Scientist: The target is a DNA-entry nuclease from Bacillaceae, or possibly one domain of it. Its site combines helices and loops, with aromatic side chains among acidic ones.

The target sequence is: MRIRVDARTDKIVDGYEYDKFNRMRYHPDFHFKQGQKWTEEELEYLCMFFDYDDSRTLSFALGKTETVCQTKALSLKKTKMFEHYRNNHFRKMEG

The starting minibinder, 94 residues long, is: HREIFRLIRFFYDILRILKQNLSPETKLEIIEFLVKEFASKHPEFKELIRRLIRFLEEAKNSKDPRKALEDIARESPELYREARRIYRRLRRRQ

Predicted structure:
């Protein structure tokens, strides 16, 4: 990507583009895994936290845009795999 | 309780970013955003994460992102474990 809207440190909000629904457009620094395949651990993280709001920080943690994360979570919900990954992650966190 | 679960997620996110193959400057940019967003939404935890906030402020003053990341990487695993201990204690009461 040749063009980057980049505000140094304390100018993060000034350097970023958002769509009409206030979702951050692709930015290589925040969406550093955009286009890469999902790992099992990433799917577990996604399903664990998707329903707890704050899709923007979820997007930053996974390195994929909010749209990609939303699309994936909804797809998994259609196949029952959402609950599989979510329950697996809960069990790991509780030890 | 849901608030402590969000605290665990917050530290987990920082640990995930620290492990990425990204430049120190990019890691610090992402971590600063995560910390500012979390502190804004959860002022009840601001004292708990005050050292992380201080490291980010020092990084801007010293222009040394690598030192800030080293400090964050040293403290974040301990804070993550403490948050998990609190979570387990609360689960046992319920």
């Amino acid at each position: 990507m040749r063009i980057r809207v980049d505000a140094r440190t304390d100018k993060i909000v000034d350097g970023y583009e958002y769509d009409k629904f206030n979702r951050m457009r692709y930015h290589p620094d925040f969406h550093f895994k955009q286009g890469q395949k999902w790992t099992e651990e990433e799917l577990e993280y996604l399903c664990m936290f998707f329903d707890y709001d704050d899709s923007r920080t979820l997007s930053f943690a996974l390195g994929k845009t909010e749209t990609v994360c939303q699309t994936k979570a909804l797809s998994l919900k259609k196949t029952k795999m959402f609950e599989h990954y979510r329950n697996n992650h809960f069990r790991k966190m509780e030890g | 309780h849901r608030e402590i679960f969000r605290l665990i997620r917050f530290f987990y996110d920082i640990l995930r970013i620290l492990k990425q193959n990204l430049s120190p400057e990019t890691k610090l940019e992402i971590i600063e955003f995560l910390v500012k967003e979390f502190a804004s939404k959860h002022p009840e935890f601001k004292e708990l994460i005050r050292r992380l906030i201080r490291f980010l402020e020092e990084a801007k003053n010293s222009k040394d992102p690598r030192k800030a990341l080293e400090d964050i990487a040293r403290e974040s695993p301990e804070l993550y474990r403490e948050a998990r201990r609190i979570y387990r204690r609360l689960r046992r009461r319920q």

How do they meet?

Colleague: The binder's first helix lies across target Y45, F49, T57 and A61, and its second covers target F30 and F60. All structures and binding outcomes here are computed, and none comes from an experiment. Each step is compared with the baseline, the best design so far.

Scientist: Binder I17, in helix 1, rests against target F32. What does I17S do?

Colleague: Predicted affinity is far lower, and no reliable binding arrangement emerges. Serine is probably too small and polar to replace isoleucine against that ring.

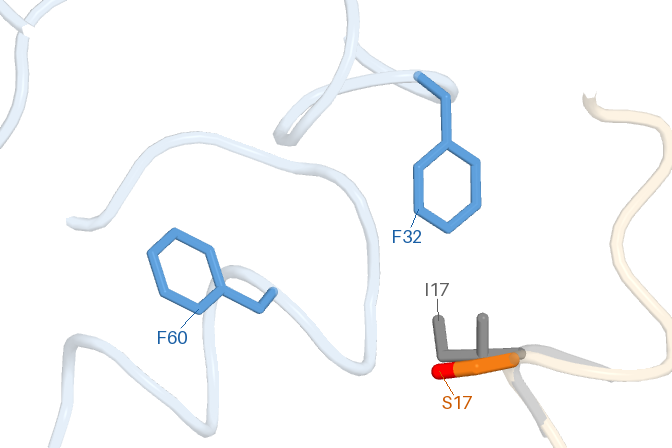
I17S laid onto the earlier pose near target F32 and F60, with the old side chain gray, the new one orange and target residues blue. Dashes in these pictures mark polar contacts in a single prediction; the description keeps to bonds found in a majority of the models.

Scientist: And R84L? In helix 4, this arginine touches target M93 and hydrogen bonds to its backbone.

Colleague: It is predicted to be tolerated, without gain, so the baseline stays. Leucine only grazes M93, but binder Y87 now touches that residue and binder R88 bonds to its backbone, which may compensate.

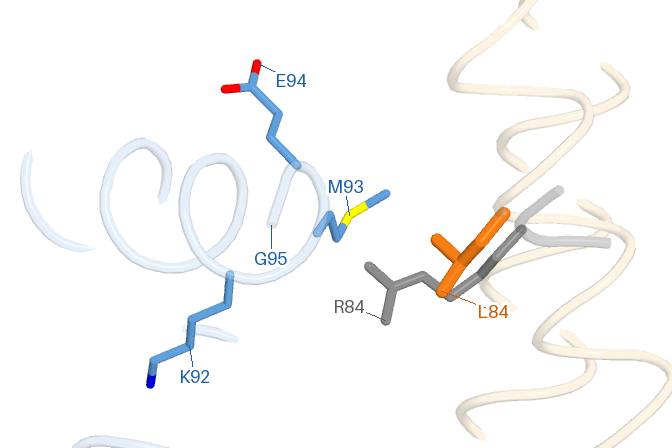
R84L beside target K92, M93, E94 and G95.

Scientist: What about D13F/K60R? Binder D13 hydrogen bonds to target Y45 and touches A61, while binder K60, in helix 3, has no lasting contact.

Colleague: Predicted affinity is about the same, and neither mutation is kept. The phenylalanine lies against target Y45 and T57, and the arginine brushes target M1. New packing may offset the lost hydrogen bond.

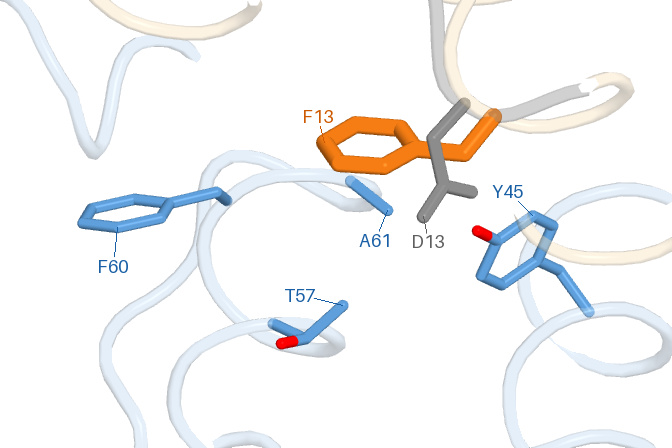
D13F among target Y45, T57, F60 and A61.

Scientist: Binder Q20, in the loop after helix 1, touches target F32. How does Q20H fare?

Colleague: It is expected to be an equally strong binder, so glutamine stays. Histidine keeps the contact and bonds to the backbone of target A61. However, binder I17 and I30 lose target F32, perhaps cancelling any benefit.

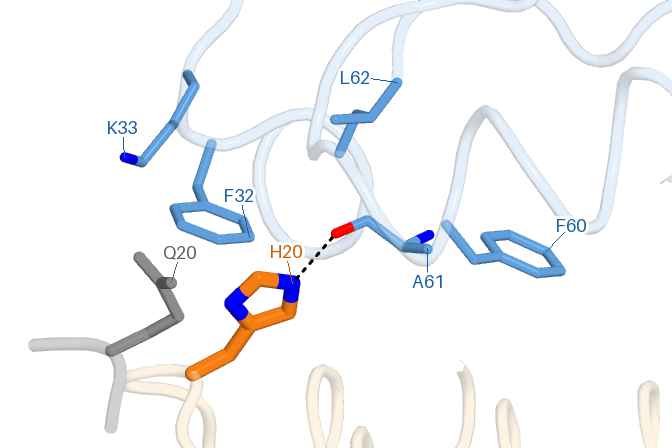
Q20H near target F32, K33 and A61.

Scientist: Take I17F/Y87L. The isoleucine meets target F32, and the tyrosine, in helix 4, just reaches target F90.

Colleague: The pair is predicted to be severely damaging, leaving no trustworthy pose. Given the serine result, binder position 17 may need isoleucine's size and shape, though Y87L could also contribute.

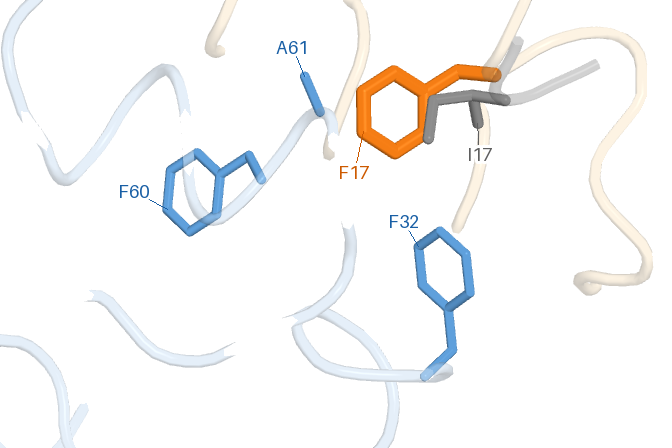
I17F beside target F32, F60 and A61.

Scientist: What does D13S do to the aspartate's place beside target Y45 and A61?

Colleague: Predicted affinity hardly moves, and the baseline stands. Serine still hydrogen bonds to Y45, suggesting that this position does not need a negative charge.

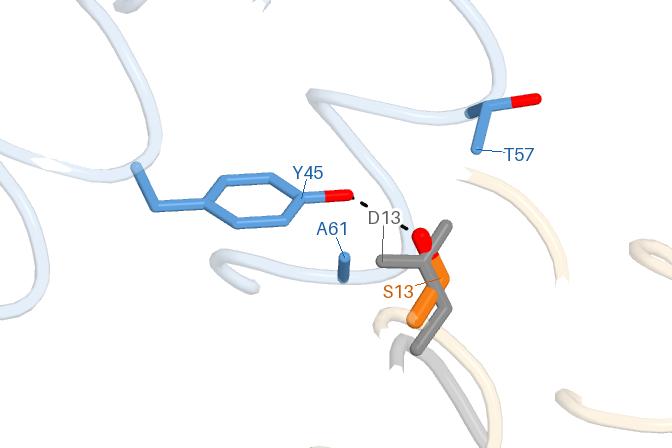
D13S with target Y45, T57 and A61.

Scientist: Binder R9, in helix 1, lies against target F49 and L58 and hydrogen bonds to T57 and the D54 backbone. What about R9Q?

Colleague: That is predicted to be tolerated, but isn't carried forward. Glutamine touches target F49 and D53, while binder R6 picks up target Y52. The arginine's hydrogen bonds appear replaceable.

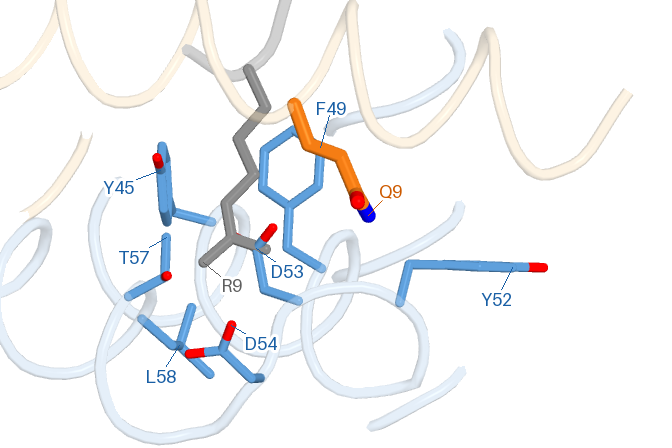
R9Q among target F49, Y52, D53, D54, T57 and L58.

Scientist: How about R16Y/T26S? In helix 1, the arginine forms a salt bridge with target E41, touches Y45 and bonds to the A61 backbone. The threonine, in helix 2, meets target D29.

Colleague: This variant is expected to be a weaker binder, and its placement is uncertain. Tyrosine cannot make the salt bridge, a plausible cause, but this step doesn't separate the mutations.

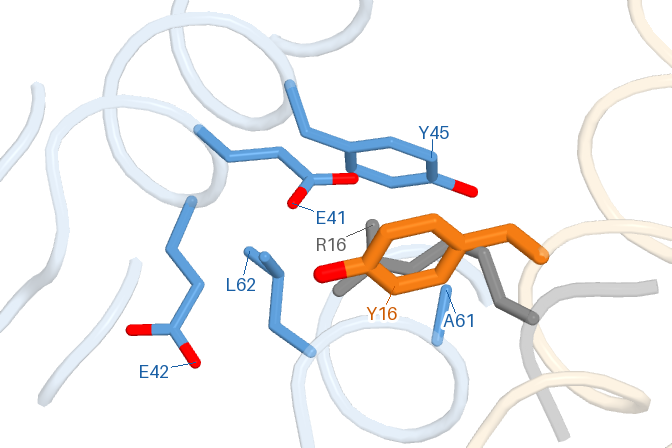
R16Y near target E41, Y45 and A61.

Scientist: Binder I30, in helix 2, sits against target F30 and F32. What happens with I30Y?

Colleague: Predicted affinity is much lower, with no dependable model of the complex. A long, polar-tipped ring may fit poorly where a compact aliphatic side chain meets those phenylalanines.

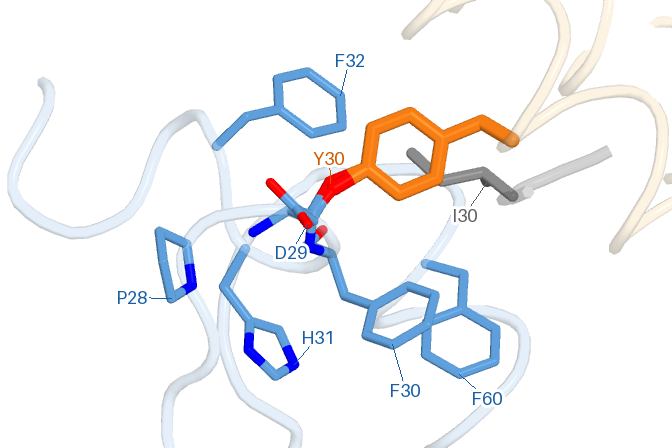
I30Y beside target D29, F30, F32 and F60.

Scientist: And D13N, turning the acid beside target Y45 and A61 into an amide?

Colleague: It is predicted to be neutral, so the starting design remains the baseline. Asparagine both touches Y45 and hydrogen bonds to it, again suggesting that the charge is dispensable.

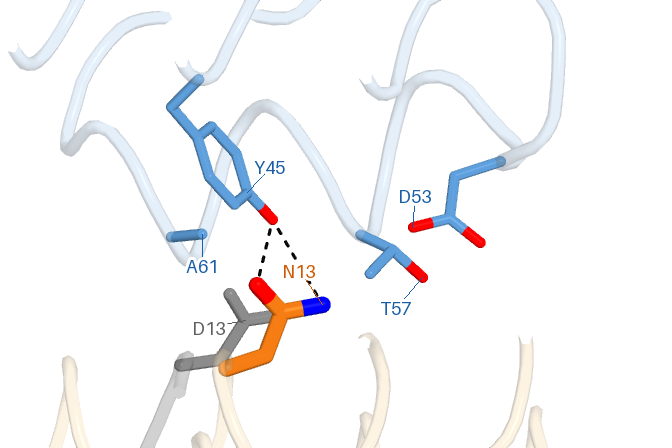
D13N with target Y45, D53, T57 and A61.

Scientist: Binder F10, in helix 1, has no persistent contact with the target. What does F10Y do?

Colleague: It is predicted to be advantageous and joins the baseline. Tyrosine has no steady contact either, but the pose shifts. The backbone at binder Y12 and D13 gains hydrogen bonds to target Y45, and Y12 trades target E41 and H89 for F49. The repositioning may be what helps, though the contacts don't explain how the added hydroxyl causes it.

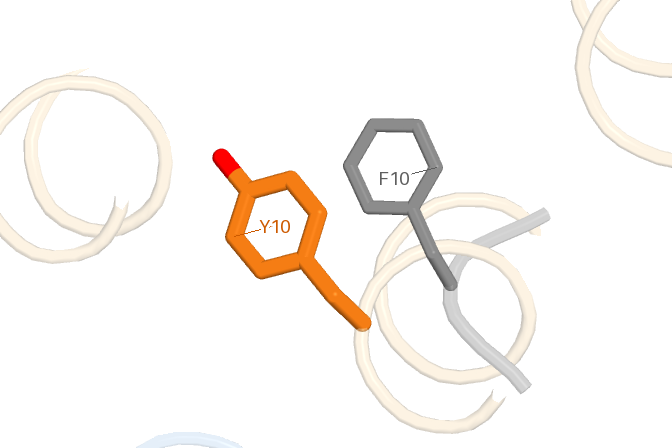
F10Y, with no target residue near enough to be drawn.

Scientist: In this baseline, binder F5 lies against target F49, early in helix 1. What about F5I?

Colleague: Predicted affinity is lower, so phenylalanine stays. Isoleucine touches target Y52 instead of F49. A broad ring probably covers this aromatic patch better than a smaller branched side chain.

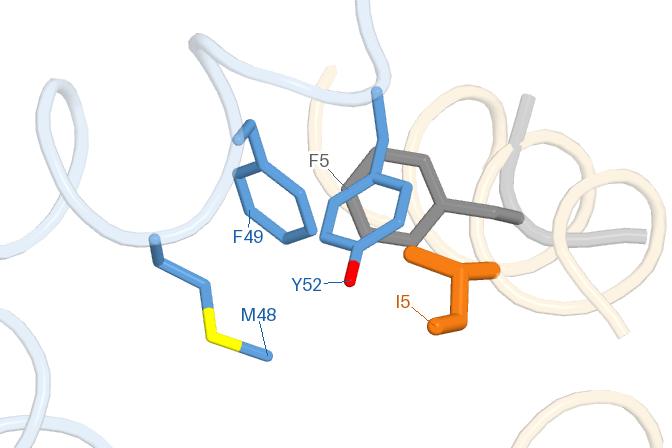
F5I near target M48, F49 and Y52.

Scientist: Consider E29R/I30Y in helix 2. The glutamate hydrogen bonds to target Y16, touches F30 and sits near the similarly charged D29. The isoleucine now meets target F30 and F60.

Colleague: That design is expected to be a far weaker binder. Arginine keeps target F30 but loses the Y16 bond. Tyrosine touches target F30, F32 and F60 and bonds to the D29 and F30 backbone, yet helix 1 gives up contacts, including binder Y12 against target Y45. Accommodating the ring may disturb the wider interface. Since I30Y alone is also predicted to be very damaging, the effect of the charge reversal is unclear.

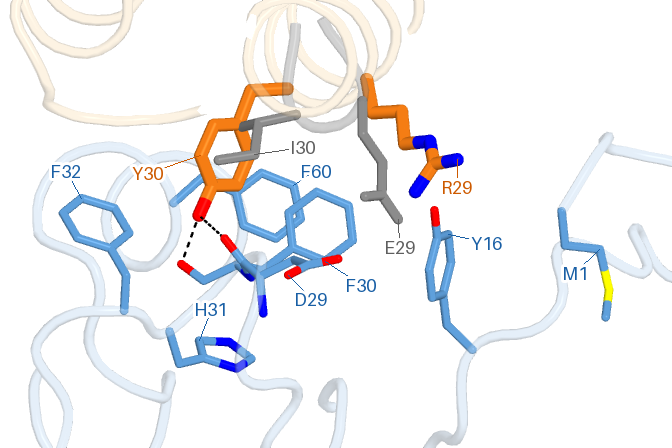
E29R/I30Y with target Y16, D29, F30, F32 and F60.

Scientist: What about R16Y alone? The arginine still pairs with target E41 and contacts Y45 and A61.

Colleague: It is predicted to be highly damaging, and no convincing pose remains. This isolates the mutation: tyrosine apparently cannot replace arginine's combination of positive charge, flexible reach and hydrogen bonding to the target backbone.

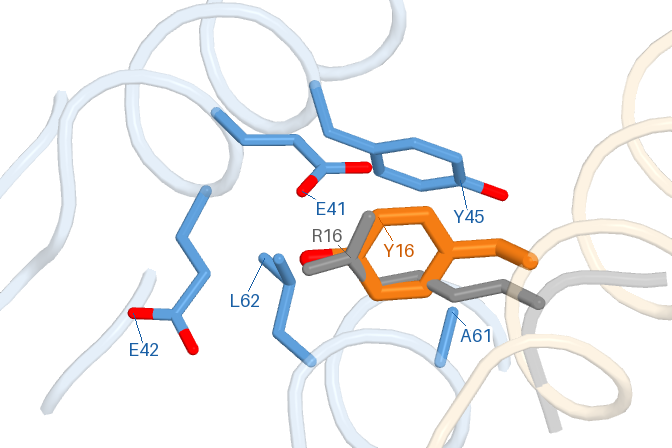
R16Y beside target E41, E42, Y45, A61 and L62.

Scientist: Binder L34, in helix 2, touches target T57 and F60. How does L34I compare?

Colleague: Predicted affinity is higher, and the baseline now carries F10Y/L34I. Isoleucine keeps the same partners, while binder F5, R6 and I17 gain contacts with target Y52, D53 and F32, respectively. Binder R9 loses a salt bridge to target D54. Branching closer to the backbone may let the helices settle more snugly.

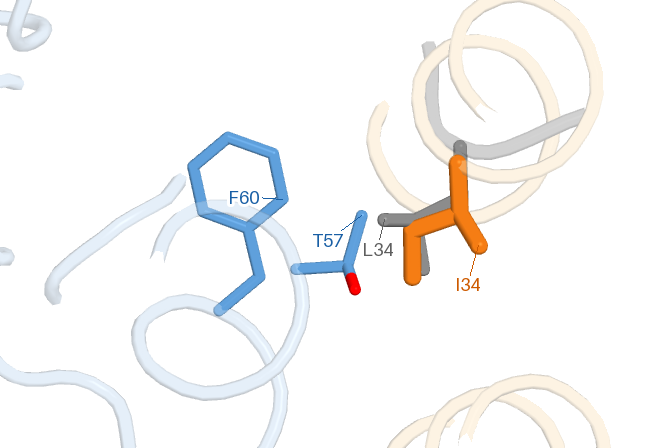
L34I against target T57 and F60.

Scientist: Further along helix 2, binder E37 now makes a salt bridge with target R56 and touches T57. What about E37F?

Colleague: A much weaker binder is expected, with no clear docking arrangement. Replacing a charge pair with a bulky nonpolar ring probably suits this polar spot poorly.

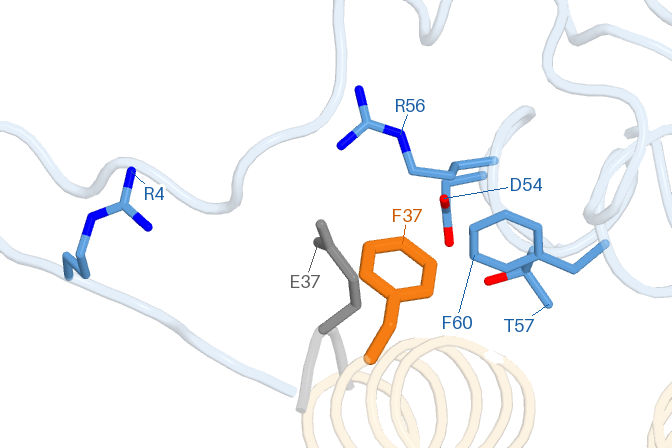
E37F near target D54, R56, T57 and F60.

Scientist: And Y10L/D13Q? Binder Y10 now touches target T57. The aspartate hydrogen bonds to target Y45 and T57 and lies against T57 and A61.

Colleague: Together they are predicted to be strongly damaging. Leucine makes no lasting contact, while glutamine bonds to target Y45 and D53 and keeps A61. Neither holds T57, and binder R2 and F5 lose target Y52. Those losses may explain it, but neither mutation can be singled out.

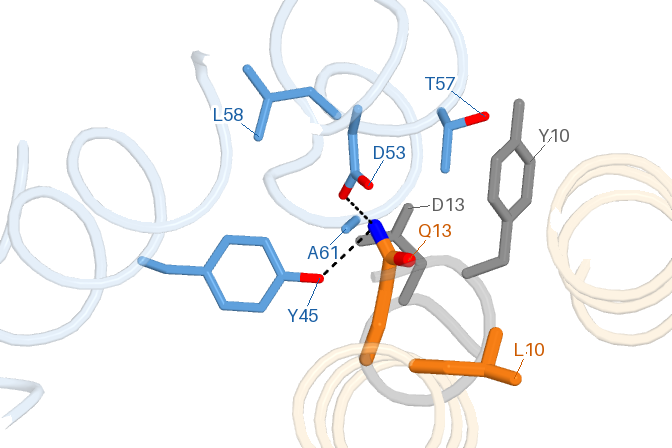
Y10L/D13Q with target Y45, D53, T57 and A61.

Scientist: Binder R85, in helix 4, skims target M93, E94 and G95. What does R85Q do?

Colleague: Predicted affinity is essentially unchanged, and arginine stays. Glutamine has no regular target contact, so those glancing interactions probably contribute little.

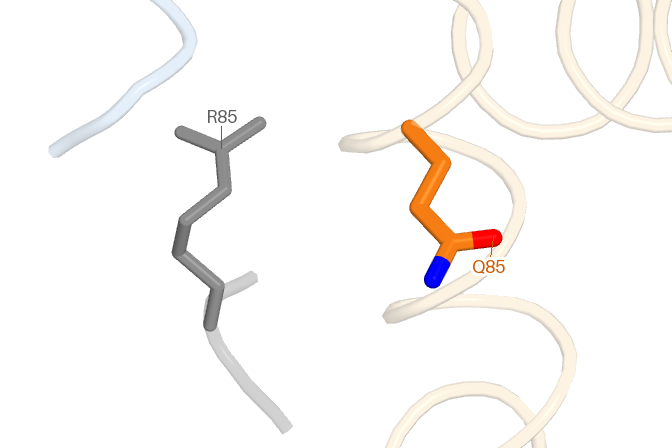
R85Q, with the old binder laid onto the new pose and no target residue close enough to draw.

Scientist: What about R9L/D13T? The arginine touches target F49 and bonds to T57 and the D54 backbone. The aspartate contacts target Y45, T57 and A61.

Colleague: This is expected to be a far stronger binder, and it becomes the baseline. Leucine nestles among target Y45, F49, D54, T57 and L58. Threonine retains the hydrogen bonding to Y45 and the packing against T57 and A61, while binder R2 gains a salt bridge to target D53. Plausibly, leucine fills a largely hydrophobic hollow while threonine offers both a hydroxyl and a methyl group beside it. The credit belongs to the pair, since neither appears alone.

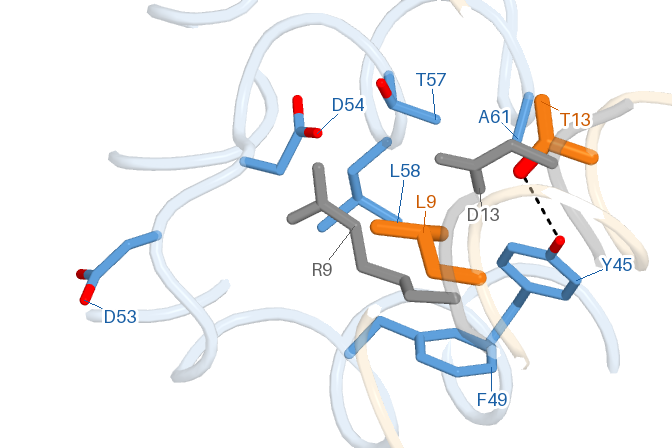
R9L/D13T among target Y45, F49, D54, T57, L58 and A61.

Scientist: Which design is best overall?

Colleague: The one carrying R9L/F10Y/D13T/L34I. Its predicted affinity is far higher than the starting design's, and its interface is modelled with confidence.

Its sequence is: HREIFRLILYFYTILRILKQNLSPETKLEIIEFIVKEFASKHPEFKELIRRLIRFLEEAKNSKDPRKALEDIARESPELYREARRIYRRLRRRQ

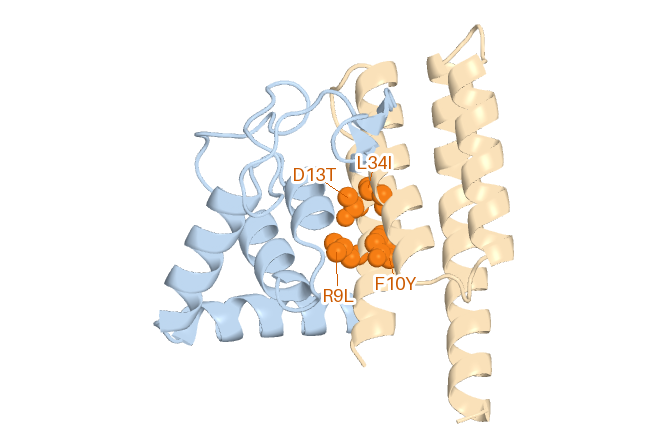
The whole final complex, with the target pale blue, the binder pale orange and side chains that differ from the start as orange spheres.

Scientist: So what does this target want from a binder?

Colleague: The predictions favor two helices with closely fitting hydrophobic side chains and a few polar anchors. On the binder's first helix, that means an aromatic ring at position 5, and leucine at 9 paired with threonine at 13, against the target surface around Y45, F49 and T57. They also favor tyrosine over phenylalanine at 10, arginine at 16 to pair with target E41, and isoleucine at 17 against target F32.

On the second helix, they favor isoleucine at 30 and 34, facing target F30, F60 and T57. Glutamate is preferred to phenylalanine at 37, although its salt bridge is absent from the final model, so the reason is uncertain.

They argue against serine at binder position 17, isoleucine at 5, and aromatic rings at 16, 30 or 37, as well as the pairs I17F/Y87L and Y10L/D13Q. The mutations at binder positions 20, 84 and 85 make little predicted difference, and extra hydrogen bonds alone are no guarantee of higher predicted affinity.